# Side-chain substitutions at a nanobody interface with a DUF1508 protein

The site considered here, on a DUF1508 domain-containing protein from Morganellaceae, poses a problem of mixed chemistry. Its strands and loops present aliphatic side chains among basic and acidic ones, so a binder must cover nonpolar surface without leaving polar groups unpaired. Structures and binding outcomes alike are computed, and none comes from experiment.

Target sequence: MAAGHYDLKKTKNGQFYFNLVAANGDIILSSEMYTTKAAANKGIHSVQVNSPDKTRHEVRKNKSGKPYFVLKARNHQIIAISETHANEASMKKSIQSVIKIGPTESIRDLTKQN

Starting nanobody: QVQLVESGGGLVQAGGSLRLSCAASGFTSDELNRNWFRRAPGKEREFVAAISWNSGNTFYTDSVQGRFTISRDHAKNTVSLQMNSLRPEDTAVYYCAATVYVGGIFYNYWGQGTRVTVSA

Predicted starting complex, target first:
Amino acid sequence: MAAGHYDLKKTKNGQFYFNLVAANGDIILSSEMYTTKAAANKGIHSVQVNSPDKTRHEVRKNKSGKPYFVLKARNHQIIAISETHANEASMKKSIQSVIKIGPTESIRDLTKQN
Amino acid sequence: QVQLVESGGGLVQAGGSLRLSCAASGFTSDELNRNWFRRAPGKEREFVAAISWNSGNTFYTDSVQGRFTISRDHAKNTVSLQMNSLRPEDTAVYYCAATVYVGGIFYNYWGQGTRVTVSA
């Protein structure tokens, strides 16, 4: 089975973002929006470096009480966010997946397919 | 539309204090963090402080730890940065930033900045 990968994307408004995608195709992390492709690539590198450290994952709940987590850099800046999960067990499993696959160097540059 | 407005900058002598304020409007979604960054002349923007909106947990860069205090007022949707024991190296334009989650995507919004000059 192929490991996970990053999808580097461009919006119609010219902004860049990326997703960490599991082998089954699920989006497990989403980045912020960046004004340049170079900044988005630096963001991918930051997620690769920080994701293996379990202490950089912070559990939160949204206003509906549903769990999610954020990935933080060493300086406490939020660098990626998970989707909302149905329960804490699903969220914790996703954290373990991010720890395992986040260091992947597999990046698909989808900004040129528009 | 989301707007962040900083205020409270100015000229102060070393050892003095300033209090910056950042008011936000136009938010209809969850705010994750409110942050302060600064840019000294000729340098890249650097992180100064952050506060987690829901938990109130605070984070500081090493050079300001113990001198600066970030705080929030939920009712006014305002964040403040109390800057004590100011040094010439704190001279910079200070920017407020908000990290929010909107429609499945998170964004950082930035204010215009407020200038702080610390004279020797």

Numbering is sequential along each chain and follows no antibody scheme. Substitutions are always in the binder and are compared with the template, the best design so far.

## 1. D30I

Introducing D30I is predicted to impair binding. In CDR1, D30 forms a salt bridge with target K63, which isoleucine cannot make. That loss may be responsible, although the variant cannot be placed reliably on the target. The starting nanobody remains the template.

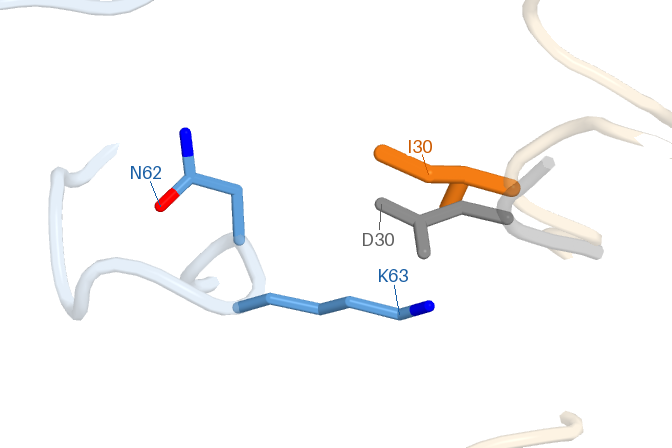
D30I near target N62 and K63, with the old side chain gray, the new one orange and target residues blue. Each close-up shows one of several predicted models, with close polar atoms joined by dashes; the text follows the consensus of the predictions, so the two can differ.

## 2. N33S, S52D and I105V

The change to N33S, S52D and I105V loosens the predicted hold and is discarded. In the template, N33 (CDR1) and S52 (CDR2) hydrogen-bond to target R60, while I105 (CDR3) rests against target M33. No dependable complex emerges, so disruption around R60 is only a possibility.

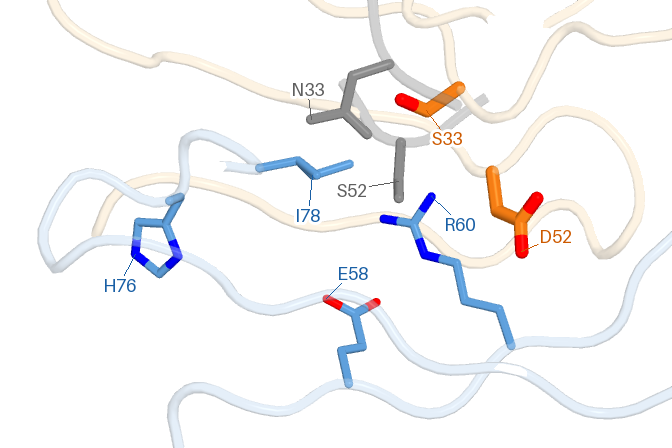
S52D and N33S beside target E58, R60, H76 and I78.

## 3. F106I and Y107N

With F106I and Y107N, predicted binding stays about level, and the template is unchanged. In CDR3, isoleucine covers less surface, losing target I78 and I79, but makes backbone hydrogen bonds to target S31 and M33. N107 only grazes M33, against which tyrosine packs. Gains and losses may cancel.

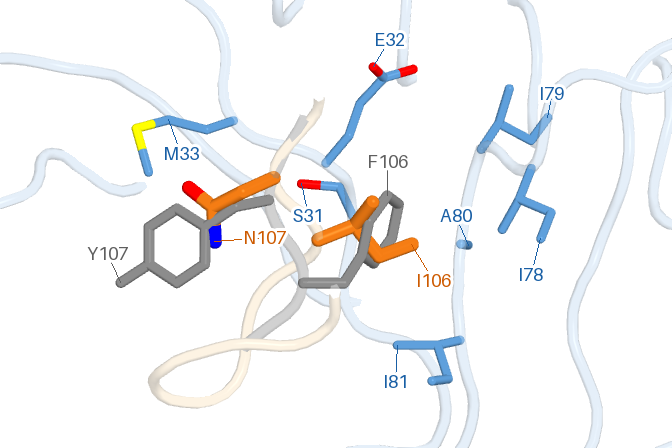
F106I and Y107N with target S31 to M33 and I78 to I81.

## 4. S29D and N33Q

Introducing S29D and N33Q has little effect on predicted binding. In CDR1, D29 gains a salt bridge to target K63. Q33 preserves asparagine's contacts with target R60 and I78 and adds a hydrogen bond to the target H76 backbone. These extra contacts bring no evident benefit, and the template stands.

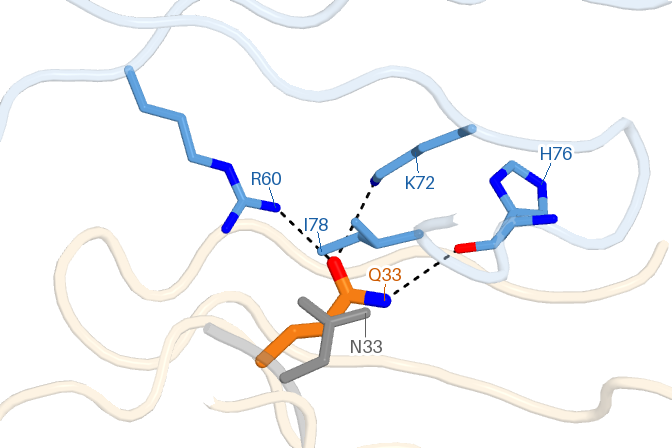
N33Q among target R60, K72, H76 and I78.

## 5. S52Q

The change S52Q leaves the modelled hold neither tighter nor looser and is not retained. The longer side chain exchanges a hydrogen bond to target R60 for one to target E58, while lying against R60, apparently an even trade.

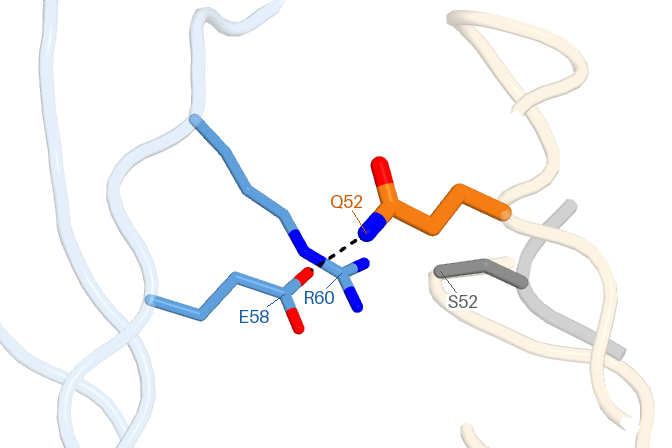
S52Q beside target E58 and R60.

## 6. N33S and Y107F

With N33S and Y107F, predicted binding falls, and both are dropped. Serine may be too short to reproduce the contacts of N33 with target R60 and I78, while Y107F removes a hydroxyl from the ring contacting target M33. N33S also occurs in design 2, which casts suspicion on it, but it is not isolated and the modelled geometry is uncertain.

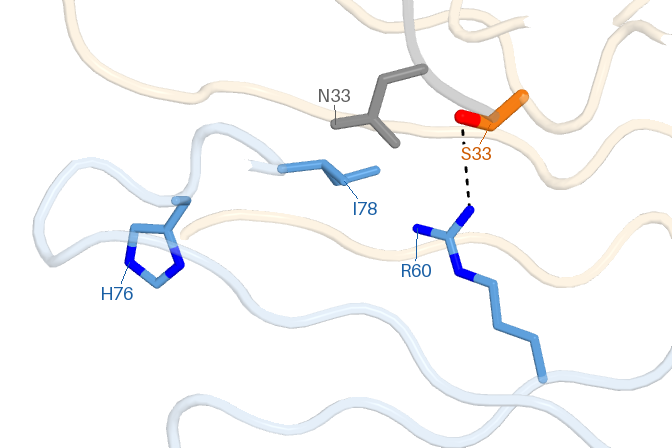
N33S near target R60, H76 and I78.

## 7. L32I

Introducing L32I is predicted to improve binding greatly, and this design becomes the template. Both isomers hydrogen-bond to target R60 through the backbone, so direct contacts do not explain the gain. Branching nearer the backbone may reseat CDR1: elsewhere, framework E44 gains a salt bridge to target K42, and binder Y101 a hydrogen bond to the target S82 backbone.

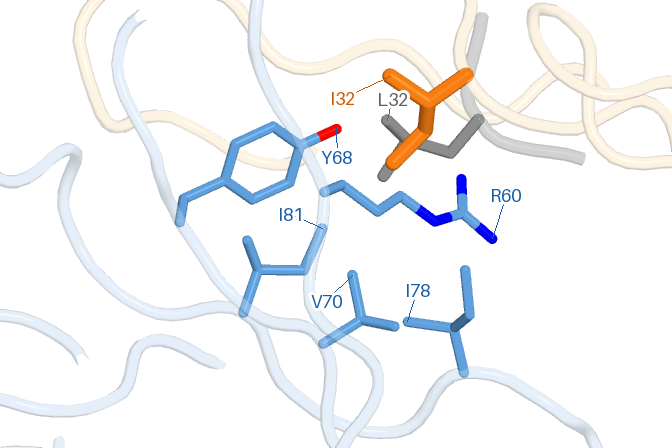
L32I among target R60, Y68, V70, I78 and I81.

## 8. N54D, Y101R and I105G

The change to N54D, Y101R and I105G makes the predicted hold far tighter, and all three are carried forward. In CDR2, N54 scarcely reaches target K61, whereas D54 bonds to its backbone and lies against target R60, a basic setting that should suit a carboxylate. R101 retains tyrosine's contacts with target I81 and S82 but loses Y68 and T84. G105 makes little contact and may ease the CDR3 turn. Their separate contributions are unresolved here.

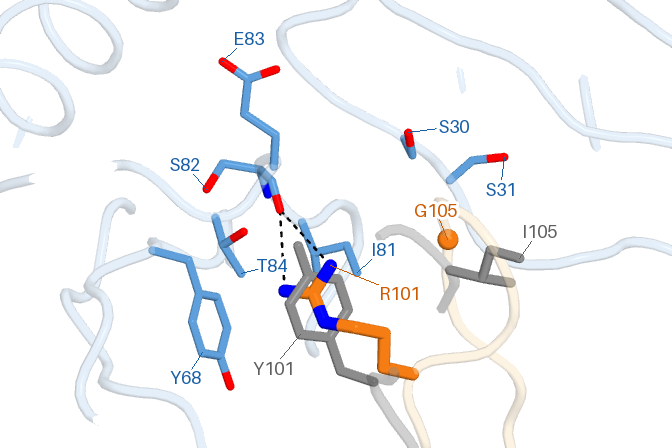
Y101R and I105G with target S30, S31, Y68 and I81 to T84.

## 9. I32E and N57E

With I32E and N57E, predicted binding falls sharply, and the template stands. E32 gains a salt bridge to target R60 and a hydrogen bond to target Y68, but E57 brings a like charge near target E58, which asparagine merely brushes. Binder D54 also loses its contacts. Repulsion and competition for R60 are both plausible causes.

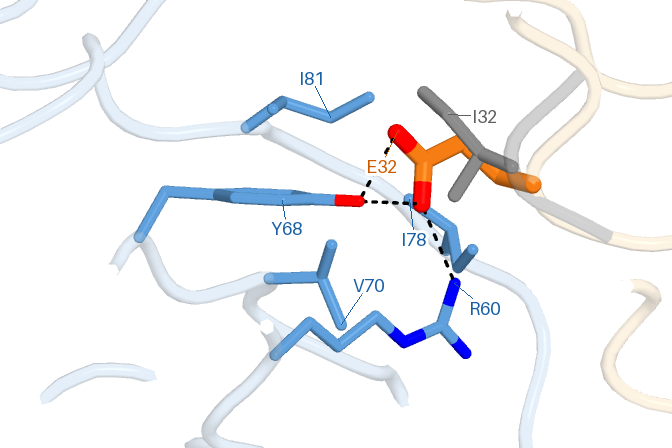
I32E among target R60, Y68, V70, I78 and I81.

## 10. D54S

Introducing D54S is predicted to impair binding severely, so aspartate stays. Serine preserves the hydrogen bond to the target K61 backbone but no longer lies against target R60. This single substitution suggests that the bond alone is insufficient, and that aspartate's size or charge matters beside arginine.

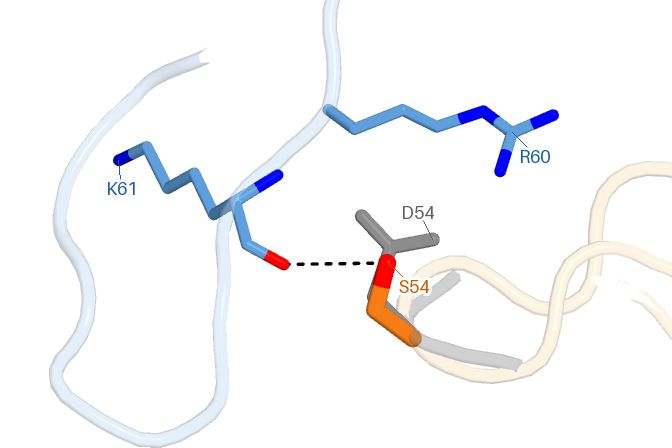
D54S beside target R60 and K61.

## 11. I32L

The reversion I32L loosens the modelled hold and is discarded. Leucine keeps the contacts with target R60 and I81 and adds target Y68, yet binder D54 disengages from target R60 and K61. As in design 7, the shape of residue 32 seems to act indirectly.

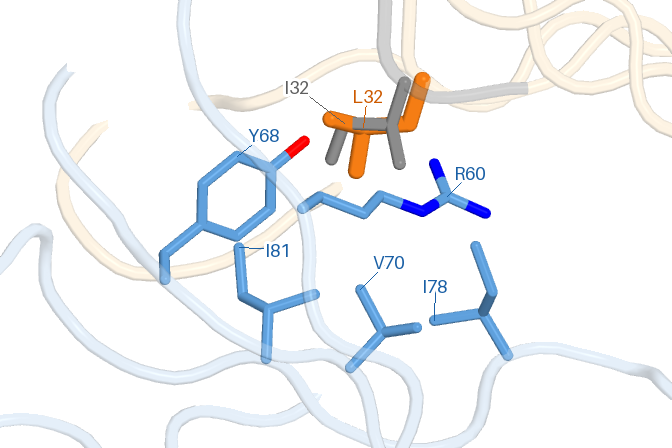
I32L among target R60, Y68, V70, I78 and I81.

## 12. D54G, F59N and Y107W

With D54G, F59N and Y107W, predicted binding goes down, and none is kept. N59 trades packing against target E58 for a hydrogen bond to target K72, and W107 reaches target Q15 as well as M33. Glycine, however, forfeits the contacts of D54, a likely cost given design 10.

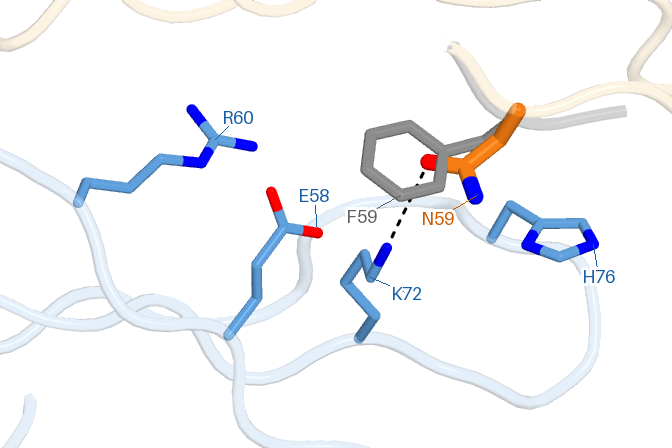
F59N near target E58, R60, K72 and H76.

## 13. N33Q and G104H

Introducing N33Q and G104H is predicted to improve binding, and both enter the template. Q33 contacts target R60 and I78 as asparagine does. In CDR3, H104 keeps glycine's backbone bond to target S30, while its ring meets target I27 and E83 and hydrogen-bonds to the latter. These additions could explain the gain, although neither substitution is tested alone.

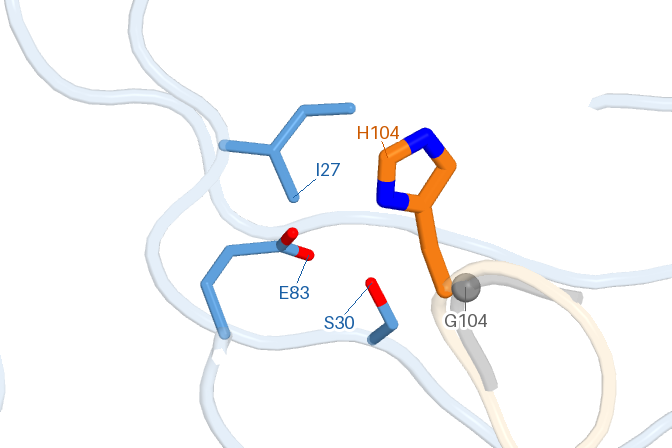
G104H with target I27, S30 and E83.

## 14. Q33I

The change Q33I makes the predicted hold far looser, so glutamine stays. Isoleucine still touches target I78 but cannot hydrogen-bond to target R60, and binder S52 and D54 also lose their packing against that arginine. The amide may therefore position R60 for CDR2.

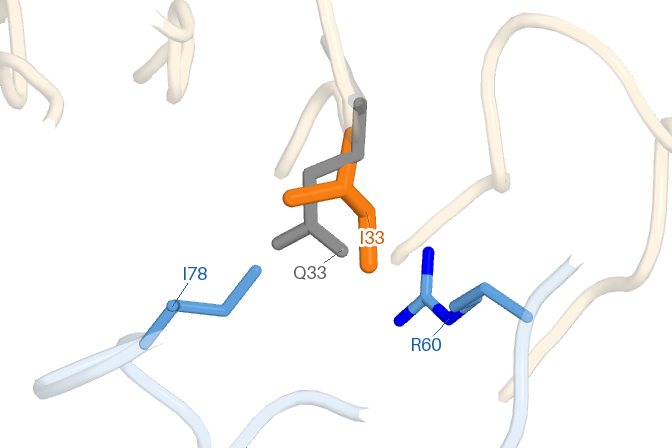
Q33I beside target R60 and I78.

## 15. F106M

With F106M, predicted binding stays about the same, and the template keeps phenylalanine. Methionine covers the same target residues, S31, E32 and I78 to I81, although the backbone bond to S31 disappears. Hydrophobic bulk appears to matter more than aromaticity here.

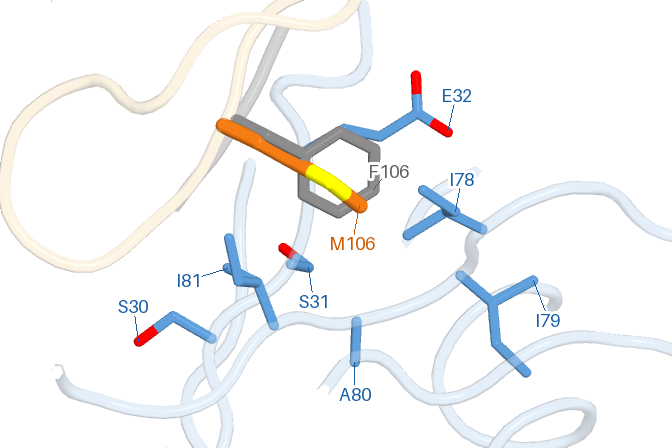
F106M with target S30 to E32 and I78 to I81.

## 16. R101F and F106N

Introducing R101F and F106N is predicted to impair binding greatly, and neither is retained. F101 still touches target I81 but lacks arginine's bond to the target S82 backbone. The small, polar N106 loses target S31 and I78 to A80, and binder H104 parts from target E83. Either substitution could be responsible.

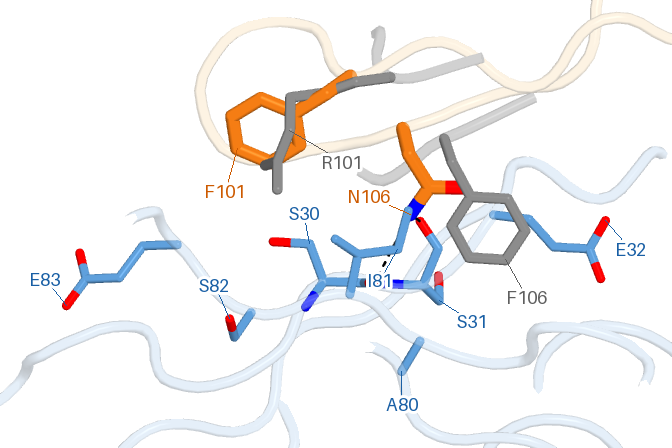
F106N and R101F with target S30 to E32 and A80 to E83.

## 17. R101E, G105R and Y107H

The change to R101E, G105R and Y107H leaves the modelled hold far looser and is discarded. R105 gains hydrogen bonds to target N19 and the backbones of target F18 and S31. However, E101 loses target I81 and S82, perhaps repelled by target E83, and H107 loses target M33. The new bonds apparently cannot compensate.

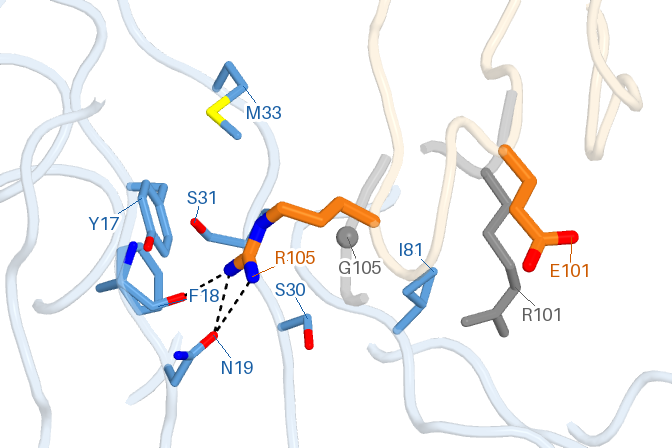
G105R and R101E with target Y17 to N19, S30, S31, M33 and I81.

## 18. I32M, R101L and H104L

With I32M, R101L and H104L, predicted binding drops steeply, and the template stands. M32 and L101 still touch target I81, but the three positions lose hydrogen bonds to target R60, S82 and E83, respectively. Nonpolar contact alone seems a poor replacement.

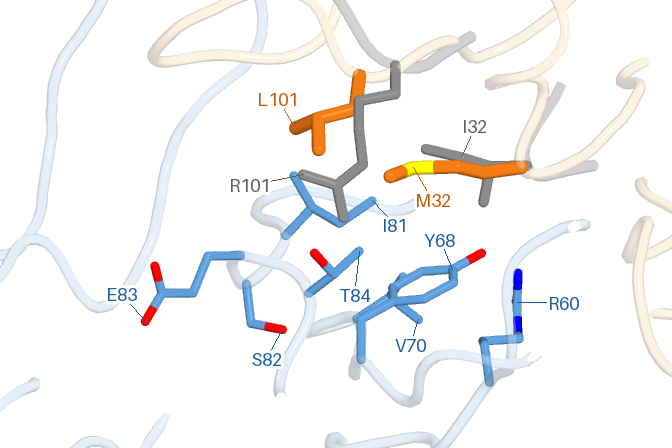
I32M and R101L with target R60, Y68, V70 and I81 to T84.

## 19. I32L, Q33L and F106L

Introducing I32L, Q33L and F106L is predicted to impair binding severely, and none is kept. No reliable complex is available to interpret. I32L is already unfavorable alone, and L33 cannot reproduce glutamine's bond to target R60, so the loss need not arise from F106L.

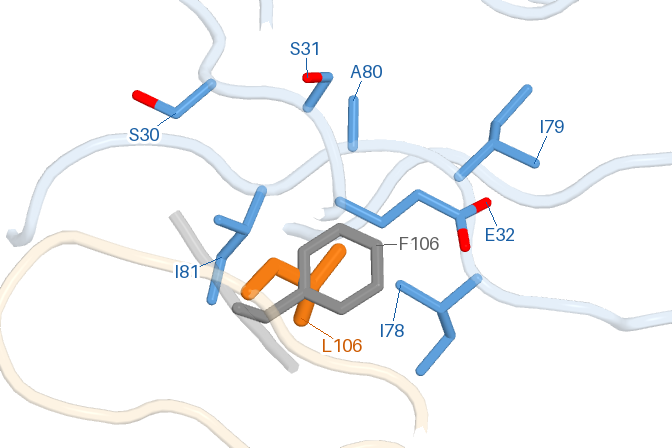
F106L with target S30 to E32 and I78 to I81.

## What the predictions favor

Design 13 is the best overall. It carries L32I, N33Q, N54D, Y101R, G104H and I105G, has a confidently modelled interface, and is predicted to bind far better than the starting nanobody.

Final sequence: QVQLVESGGGLVQAGGSLRLSCAASGFTSDEIQRNWFRRAPGKEREFVAAISWDSGNTFYTDSVQGRFTISRDHAKNTVSLQMNSLRPEDTAVYYCAATVRVGHGFYNYWGQGTRVTVSA

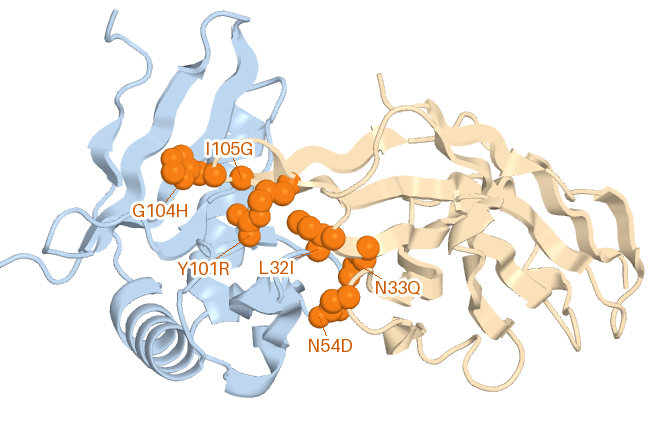
The final complex, with the target pale blue, the binder pale orange and side chains differing from the start as orange spheres.

The predictions favor a binder that surrounds target R60 and covers the nonpolar stretch from target I78 to I81. Around the arginine, they prefer isoleucine over leucine at binder position 32, a hydrogen-bonding amide at 33 and aspartate at 54. In CDR3 they favor a bulky hydrophobic residue at 106, with phenylalanine and methionine comparable. Arginine at 101 and histidine at 104, which combine packing with hydrogen bonds to target S82 and E83, are supported only by combined substitutions, as is glycine at 105.

The predictions disfavor aliphatic residues at 33 and smaller ones at 54. Less certainly, they argue against placing an acid beside target E58, a small polar residue at 106, or purely nonpolar side chains at 101 and 104. Extra contacts elsewhere are not expected to help if they come at the expense of those around target R60 and I81.